# Side-chain changes in a minibinder against a putative C2 domain-containing protein

The target is a putative C2 domain-containing protein from Rosoideae.

Target sequence: MAPRGVLDVSVIGGRNLKNPDKVGKVMVIVNYKDQEHRTQPVVCHGTDPEWNEQLLFTIADSVEDVRLRVHDGDYVTDEEVGHSSIPLNTLLESGYEAQIEAHPYDVSRGGDTYGEIIVALHFHPEPGHDKDQD

Starting binder sequence: SAQREKKRLEDDFREKIKDLPEDRRKKAEKQLERYAQIAQDYLDGGVSGRDVIEWFRLLLRLLFKAATNQ

Every structure and binding outcome here is a computed prediction, with no measurement behind it.

## Trial 1: Trp55His

Would dropping the binder change Trp55His from the panel mean missing a better predicted binder?

Result: No, predicted binding declines against the template, the best design so far, which for now remains the starting binder. Trp55, on binder helix 3, rests against target Val6 and Pro127. With histidine there, the binder cannot be placed reliably on the target. The smaller, more polar ring probably covers this nonpolar patch poorly.

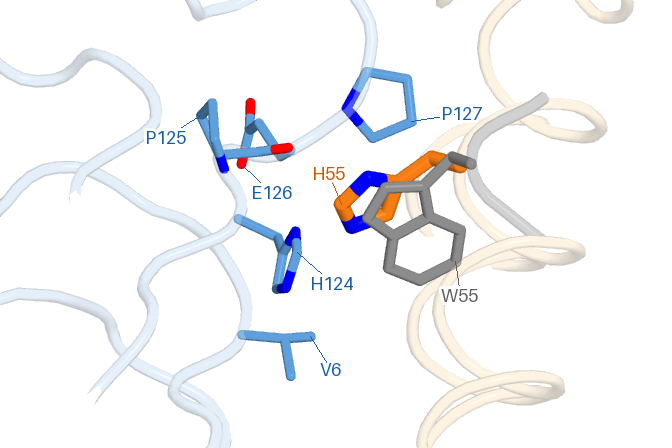
Trp55His is shown with the old side chain in gray, the new one in orange, and target Val6 and His124 through Pro127 in blue. The close-ups each come from a single predicted structure, whose polar contacts are dashed; the text follows the consensus of the predictions, so the two can differ.

## Trial 2: Arg34Met

If the Arg34Met variant were built, would it be expected to beat the template?

Result: Probably not; they come out about even, and the template stands. Arg34, on binder helix 2, hydrogen-bonds to target Gln35, His37 and Thr58. Methionine makes no lasting contact, while binder Tyr35 gains one with target Val6. Either that gain compensates, or the hydrogen bonds are worth little in competition with water.

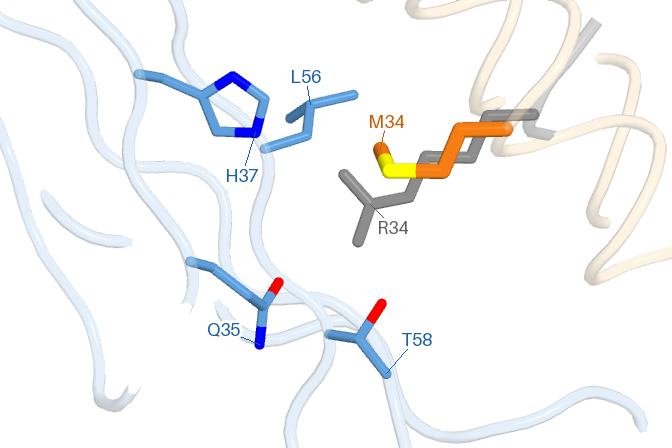
Arg34Met is shown with target Gln35, His37, Leu56 and Thr58.

## Trial 3: Gly46His

Does Gly46His make this a better predicted binder?

Result: No, it makes little difference and is not kept. Neither glycine nor histidine at this binder loop position stays in touch with the target, so the added ring appears to have nothing to engage.

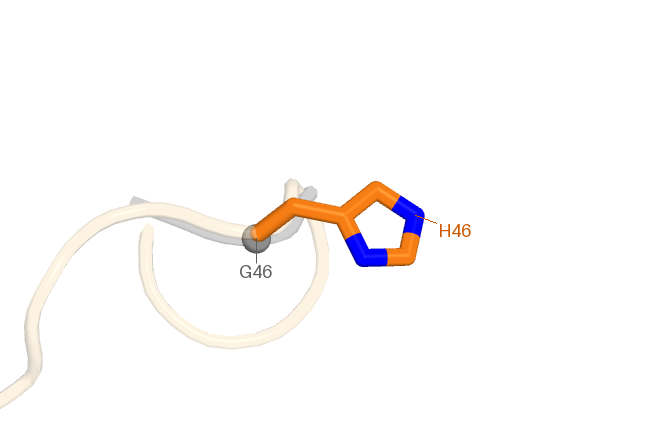
Gly46His is shown with the old binder laid onto the new pose and no target residue near enough to draw.

## Trial 4: Val47Gly

True or false: the Val47Gly variant is predicted to bind less tightly than the template.

Result: False; modelled binding is roughly equal, and valine stays. Removing this loop side chain costs its contact with target Pro127, and the binder shifts. Binder Tyr42 leaves target Glu126, but binder Ile38 reaches it. Binder Lys27 also meets target His37, and binder Gln31 hydrogen-bonds to the backbone of target Leu56. The gains plausibly offset the losses.

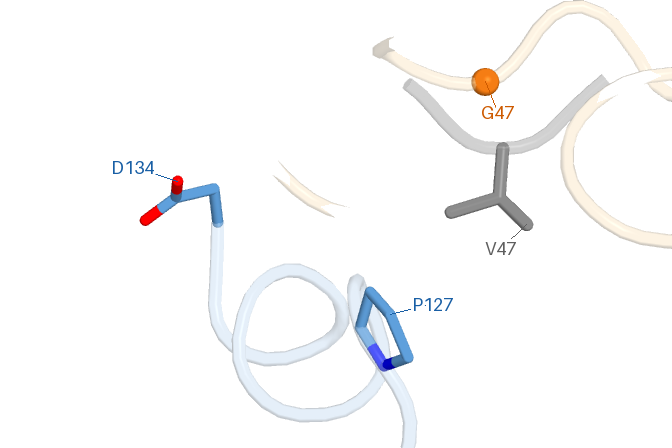
Val47Gly is shown with target Pro127 and Asp134.

## Trial 5: Lys27Arg

Would leaving out Lys27Arg mean overlooking a better predicted binder?

Result: No, it is expected to bind about the same and is set aside. Lys27, on binder helix 2, forms a salt bridge with target Glu53. Arginine keeps the positive charge but loses the pairing and only grazes target Gln40, which suggests that the salt bridge contributes little.

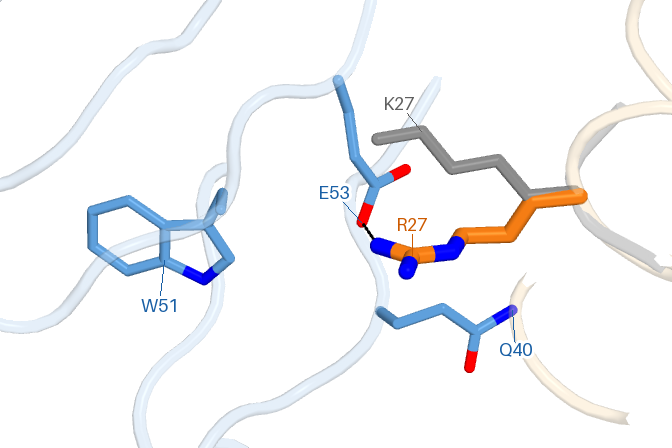
Lys27Arg is shown with target Gln40, Trp51 and Glu53, the old binder laid onto the new pose.

## Trial 6: Tyr35Phe

Assuming the Tyr35Phe variant were made, would it be expected to outdo the template?

Result: Most likely, yes, and it becomes the new template. Both rings, on binder helix 2, lie against target Leu56, and binder Arg34 now also packs against target Gln35. Phenylalanine is tyrosine without the hydroxyl, so it probably keeps the hydrophobic contact while avoiding the cost of burying a polar group.

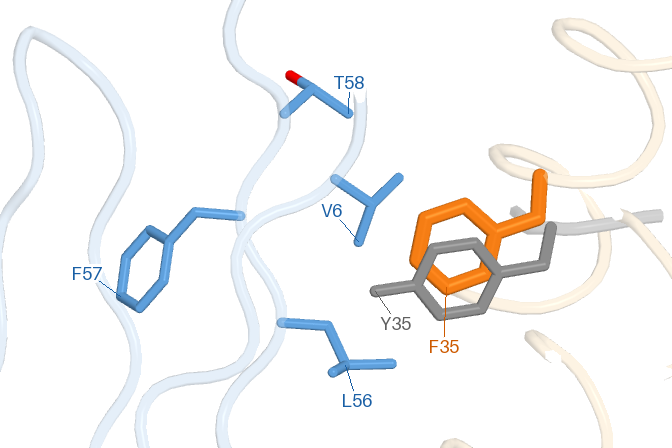
Tyr35Phe is shown with target Val6, Leu56, Phe57 and Thr58.

## Trial 7: Trp55Tyr

Does Trp55Tyr improve predicted binding?

Result: Yes, it does, and it joins Phe35 in the template. Tryptophan on binder helix 3 touches target Val6 and Pro127 and hydrogen-bonds to the backbone of target Pro125. Tyrosine instead hydrogen-bonds to the target backbone at Val6 and His124, and lies along the stretch from His124 to Pro127. Its hydroxyl can both donate and accept a hydrogen bond, which likely suits this site. Elsewhere, binder Gln31 gains a hydrogen bond to target His37, while binder Arg34 loses its packing with target Gln35 and its bond to target Thr58.

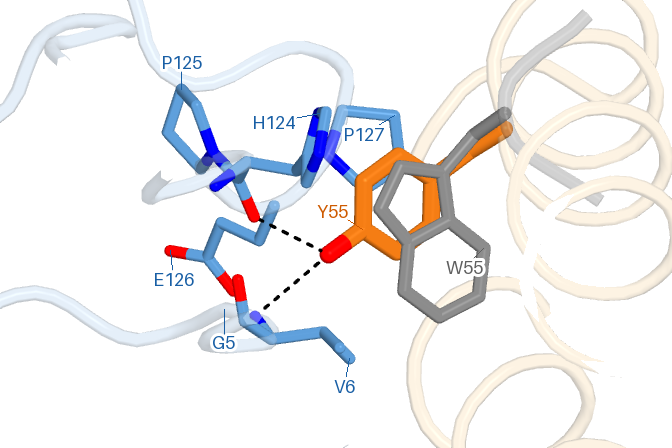
Trp55Tyr is shown with target Gly5, Val6 and His124 through Pro127.

## Trial 8: Lys65Tyr

True or false: Lys65Tyr weakens predicted binding relative to the template.

Result: True, so lysine is retained. Both side chains, on binder helix 3, merely brush target Gln54. The contacts do not explain the decline.

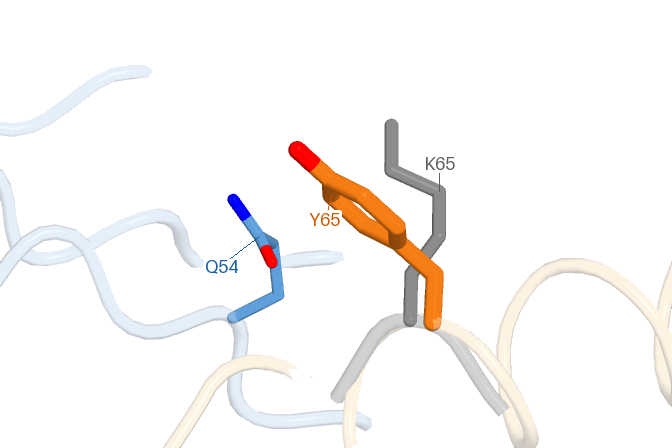
Lys65Tyr is shown with target Gln54.

## Trial 9: Leu63Val

If Leu63Val were dropped, would a better predicted binder go with it?

Result: No, computed binding declines, so it can go. Leu63, on binder helix 3, sits against target Leu56, which the shorter valine hardly reaches. Binder Gln31 loses its hydrogen bonds to target His37 and the Leu56 backbone, and binder Ile38 parts from target Thr58. New packing between binder Lys65 and target Gln54 apparently cannot compensate.

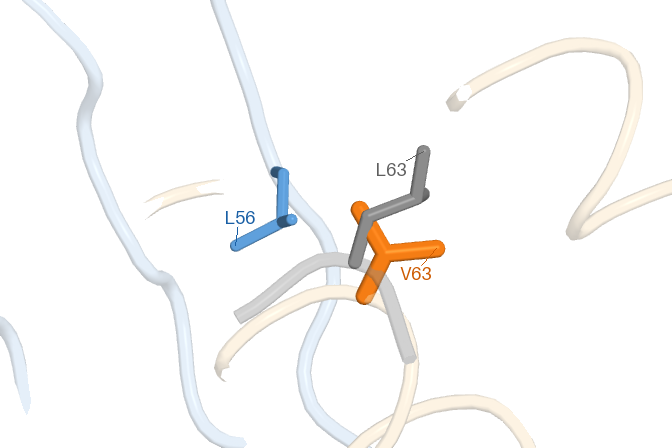
Leu63Val is shown with target Leu56.

## Trial 10: Tyr55Thr

Would a Tyr55Thr variant be expected to bind better than the template?

Result: Probably not; it falls far short in the prediction, and tyrosine stays. Binder Tyr55 bridges the target backbone at Val6 and His124 and lies along His124 through Pro127. With threonine, no dependable binding arrangement emerges. Threonine also carries a hydroxyl, but presumably holds it too close to helix 3, and it has no ring to cover the surface.

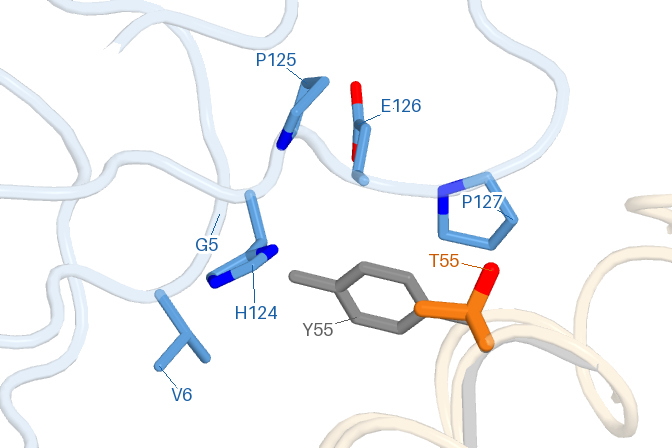
Tyr55Thr is laid onto the earlier design's pose, with target Gly5, Val6 and His124 through Pro127.

## Trial 11: Phe35Asp

Is the design a better predicted binder with Phe35Asp?

Result: No, a far worse one, and the template is unchanged. In the template, Phe35 on binder helix 2 covers target Val6 and Leu56. The aspartate variant has no trustworthy placement. A charge is costly to bury against hydrocarbon, and together with phenylalanine's advantage over tyrosine, this suggests that the site prefers a wholly nonpolar side chain.

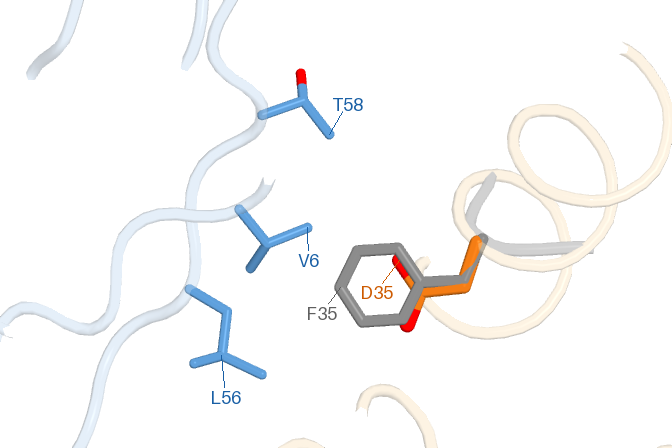
Phe35Asp is laid onto the earlier design's pose, with target Val6, Leu56 and Thr58.

## Trial 12: Gln31Asn

True or false: the Gln31Asn variant has lower predicted affinity than the template.

Result: True, by a wide margin, so it is discarded. Gln31, on binder helix 2, leans on target His37 and hydrogen-bonds both to it and to the backbone of target Leu56. Asparagine leaves the binder's position uncertain. It offers the same amide on a chain one carbon shorter, so reach seems to matter.

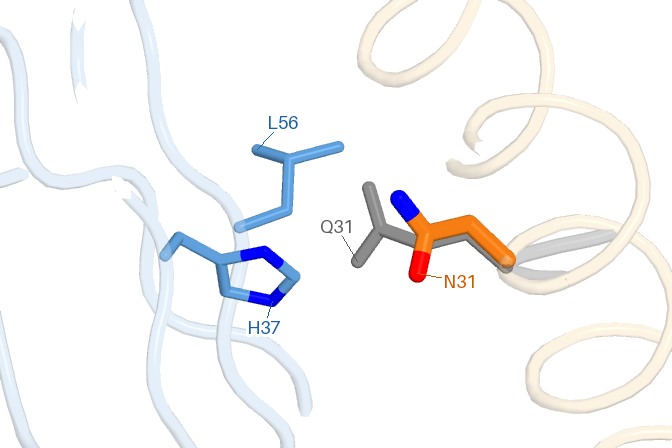
Gln31Asn is laid onto the earlier design's pose, with target His37 and Leu56.

## Trial 13: Leu58Gln

Would removing Leu58Gln from the panel sacrifice a better predicted binder?

Result: No, modelled binding drops sharply, and leucine stays. Leu58, on binder helix 3, presses against target His124, whereas glutamine scarcely meets it. Binder Arg34 regains packing with target Gln35, without rescuing the design. Although histidine is polar, its ring face can pack against hydrocarbon, and that may be what it needs here.

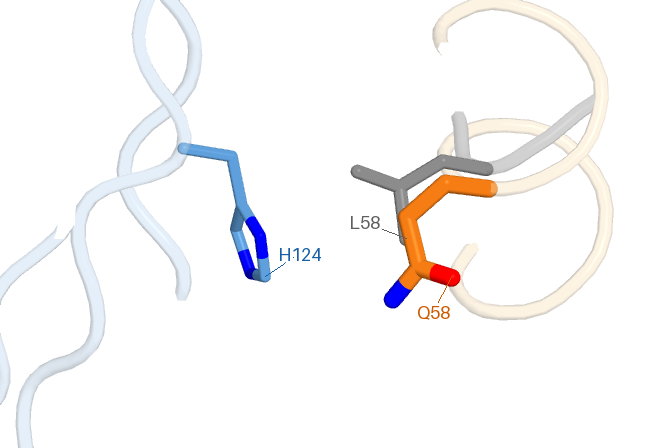
Leu58Gln is shown with target His124.

## Trial 14: Ile38Lys

If built, would the Ile38Lys variant be expected to surpass the template?

Result: Probably not; it is predicted to be much weaker and is not kept. Ile38, on binder helix 2, contacts target Thr58. With lysine, no reliable complex is modelled. A likely reason is that a long, charged side chain fits poorly where a compact hydrophobic one sits between the proteins.

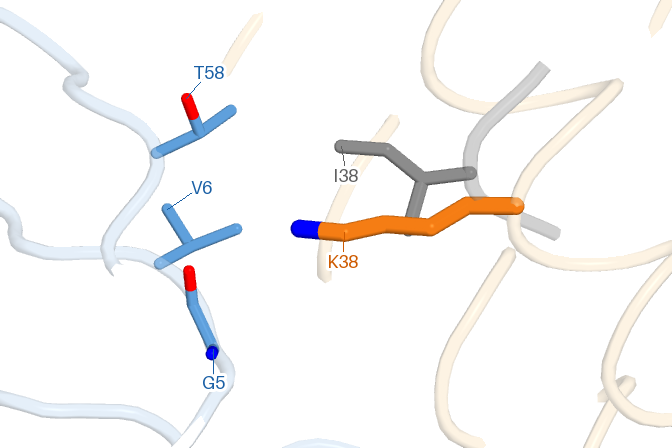
Ile38Lys is shown with target Gly5, Val6 and Thr58.

## Trial 15: Leu63Ile

Does Leu63Ile give a better predicted binder?

Result: No, a worse one, so leucine remains. Like valine, isoleucine on binder helix 3 keeps only a faint contact with target Leu56. Binder Gln31 again loses its hydrogen bond to target His37, and binder Ile38 its contact with target Thr58. Isoleucine matches leucine in size, so shape is the likelier cause: both replacements branch right beside the backbone.

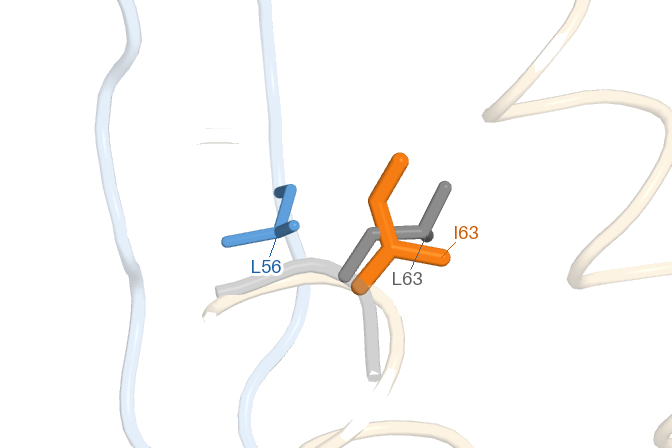
Leu63Ile is shown with target Leu56.

## Trial 16: Gln31Thr

True or false: the Gln31Thr variant is expected to hold the target less tightly than the template does.

Result: True, and glutamine is retained. Threonine on binder helix 2 only skims target His37 and lacks glutamine's hydrogen bonds to that residue and the target Leu56 backbone. Binder Tyr55 also loses its packing against target His124. As with asparagine, polarity without length appears insufficient.

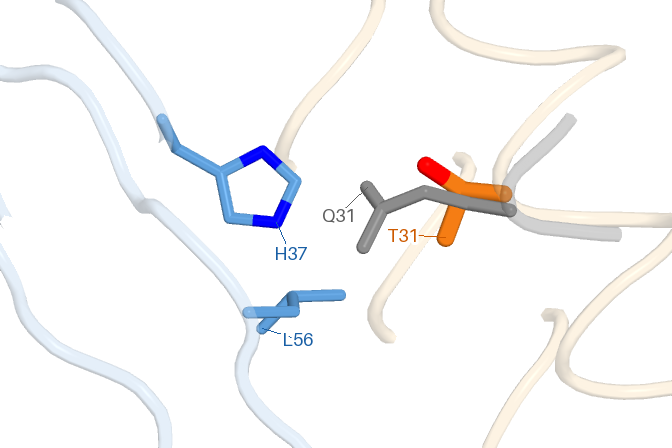
Gln31Thr is shown with target His37 and Leu56.

## Trial 17: Tyr42Leu

Would passing over Tyr42Leu mean missing a better predicted binder?

Result: Yes, predicted binding improves greatly, and the change is kept. Leucine on binder helix 2 lies against target Glu126 and Pro127, just as tyrosine does. Binder Lys27 gains contact with target His37 and binder Asp51 with target Pro127, while binder Ile38 leaves target Thr58. The smaller side chain may let the helices settle more snugly, though its unchanged partners do not explain so large a gain.

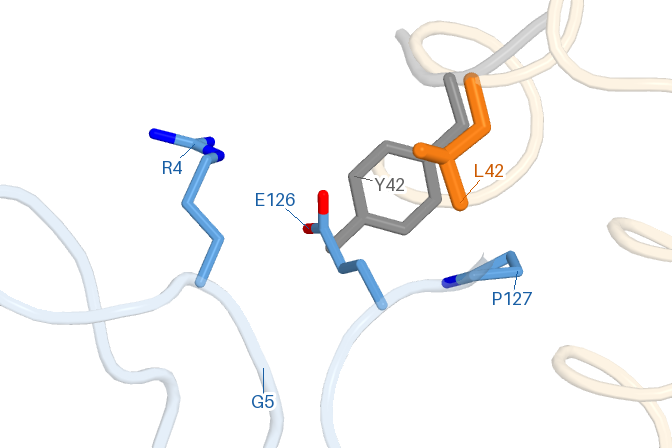
Tyr42Leu is shown with target Arg4, Gly5, Glu126 and Pro127.

## What this target wants from a binder

The best design is Tyr35Phe/Tyr42Leu/Trp55Tyr, which has a confidently modelled interface and is predicted to bind far better than the start.

Final binder sequence: SAQREKKRLEDDFREKIKDLPEDRRKKAEKQLERFAQIAQDLLDGGVSGRDVIEYFRLLLRLLFKAATNQ

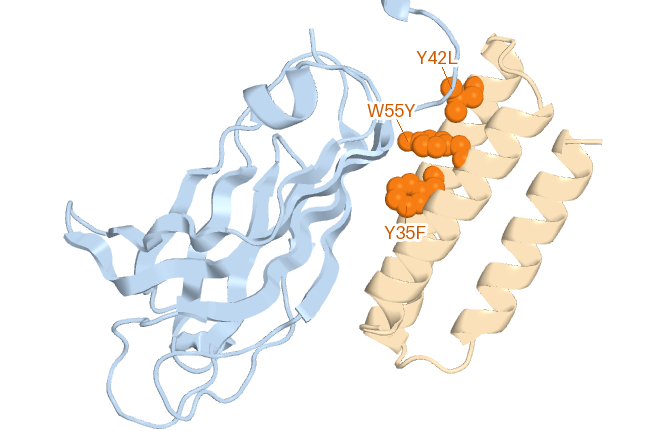
The whole final complex shows the target in pale blue, the binder in pale orange and the side chains changed by Tyr35Phe/Tyr42Leu/Trp55Tyr as orange spheres.

The predictions favor a largely nonpolar face on binder helices 2 and 3, anchored by hydrogen bonds to the target backbone. Along target His124 through Pro127, binder position 55 does best with tyrosine, whose ring packs while its hydroxyl can reach the backbone. Beside it, leucine is preferred to tyrosine at binder position 42 and to glutamine at 58.

Around target Val6 and Leu56, the predictions favor phenylalanine at binder position 35, leucine at 63, and a glutamine at 31 long enough to link target His37 with the Leu56 backbone. Binder Leu59, Leu62 and Ala66 also cover this patch, but no trial varies them.

They argue against charge at binder positions 35 and 38, shorter side chains at 31, histidine or threonine at 55, branching beside the backbone at 63, and tyrosine at 65. Binder positions 27, 34, 46 and 47 tolerate the changes tried, even where a salt bridge or hydrogen bonds are lost.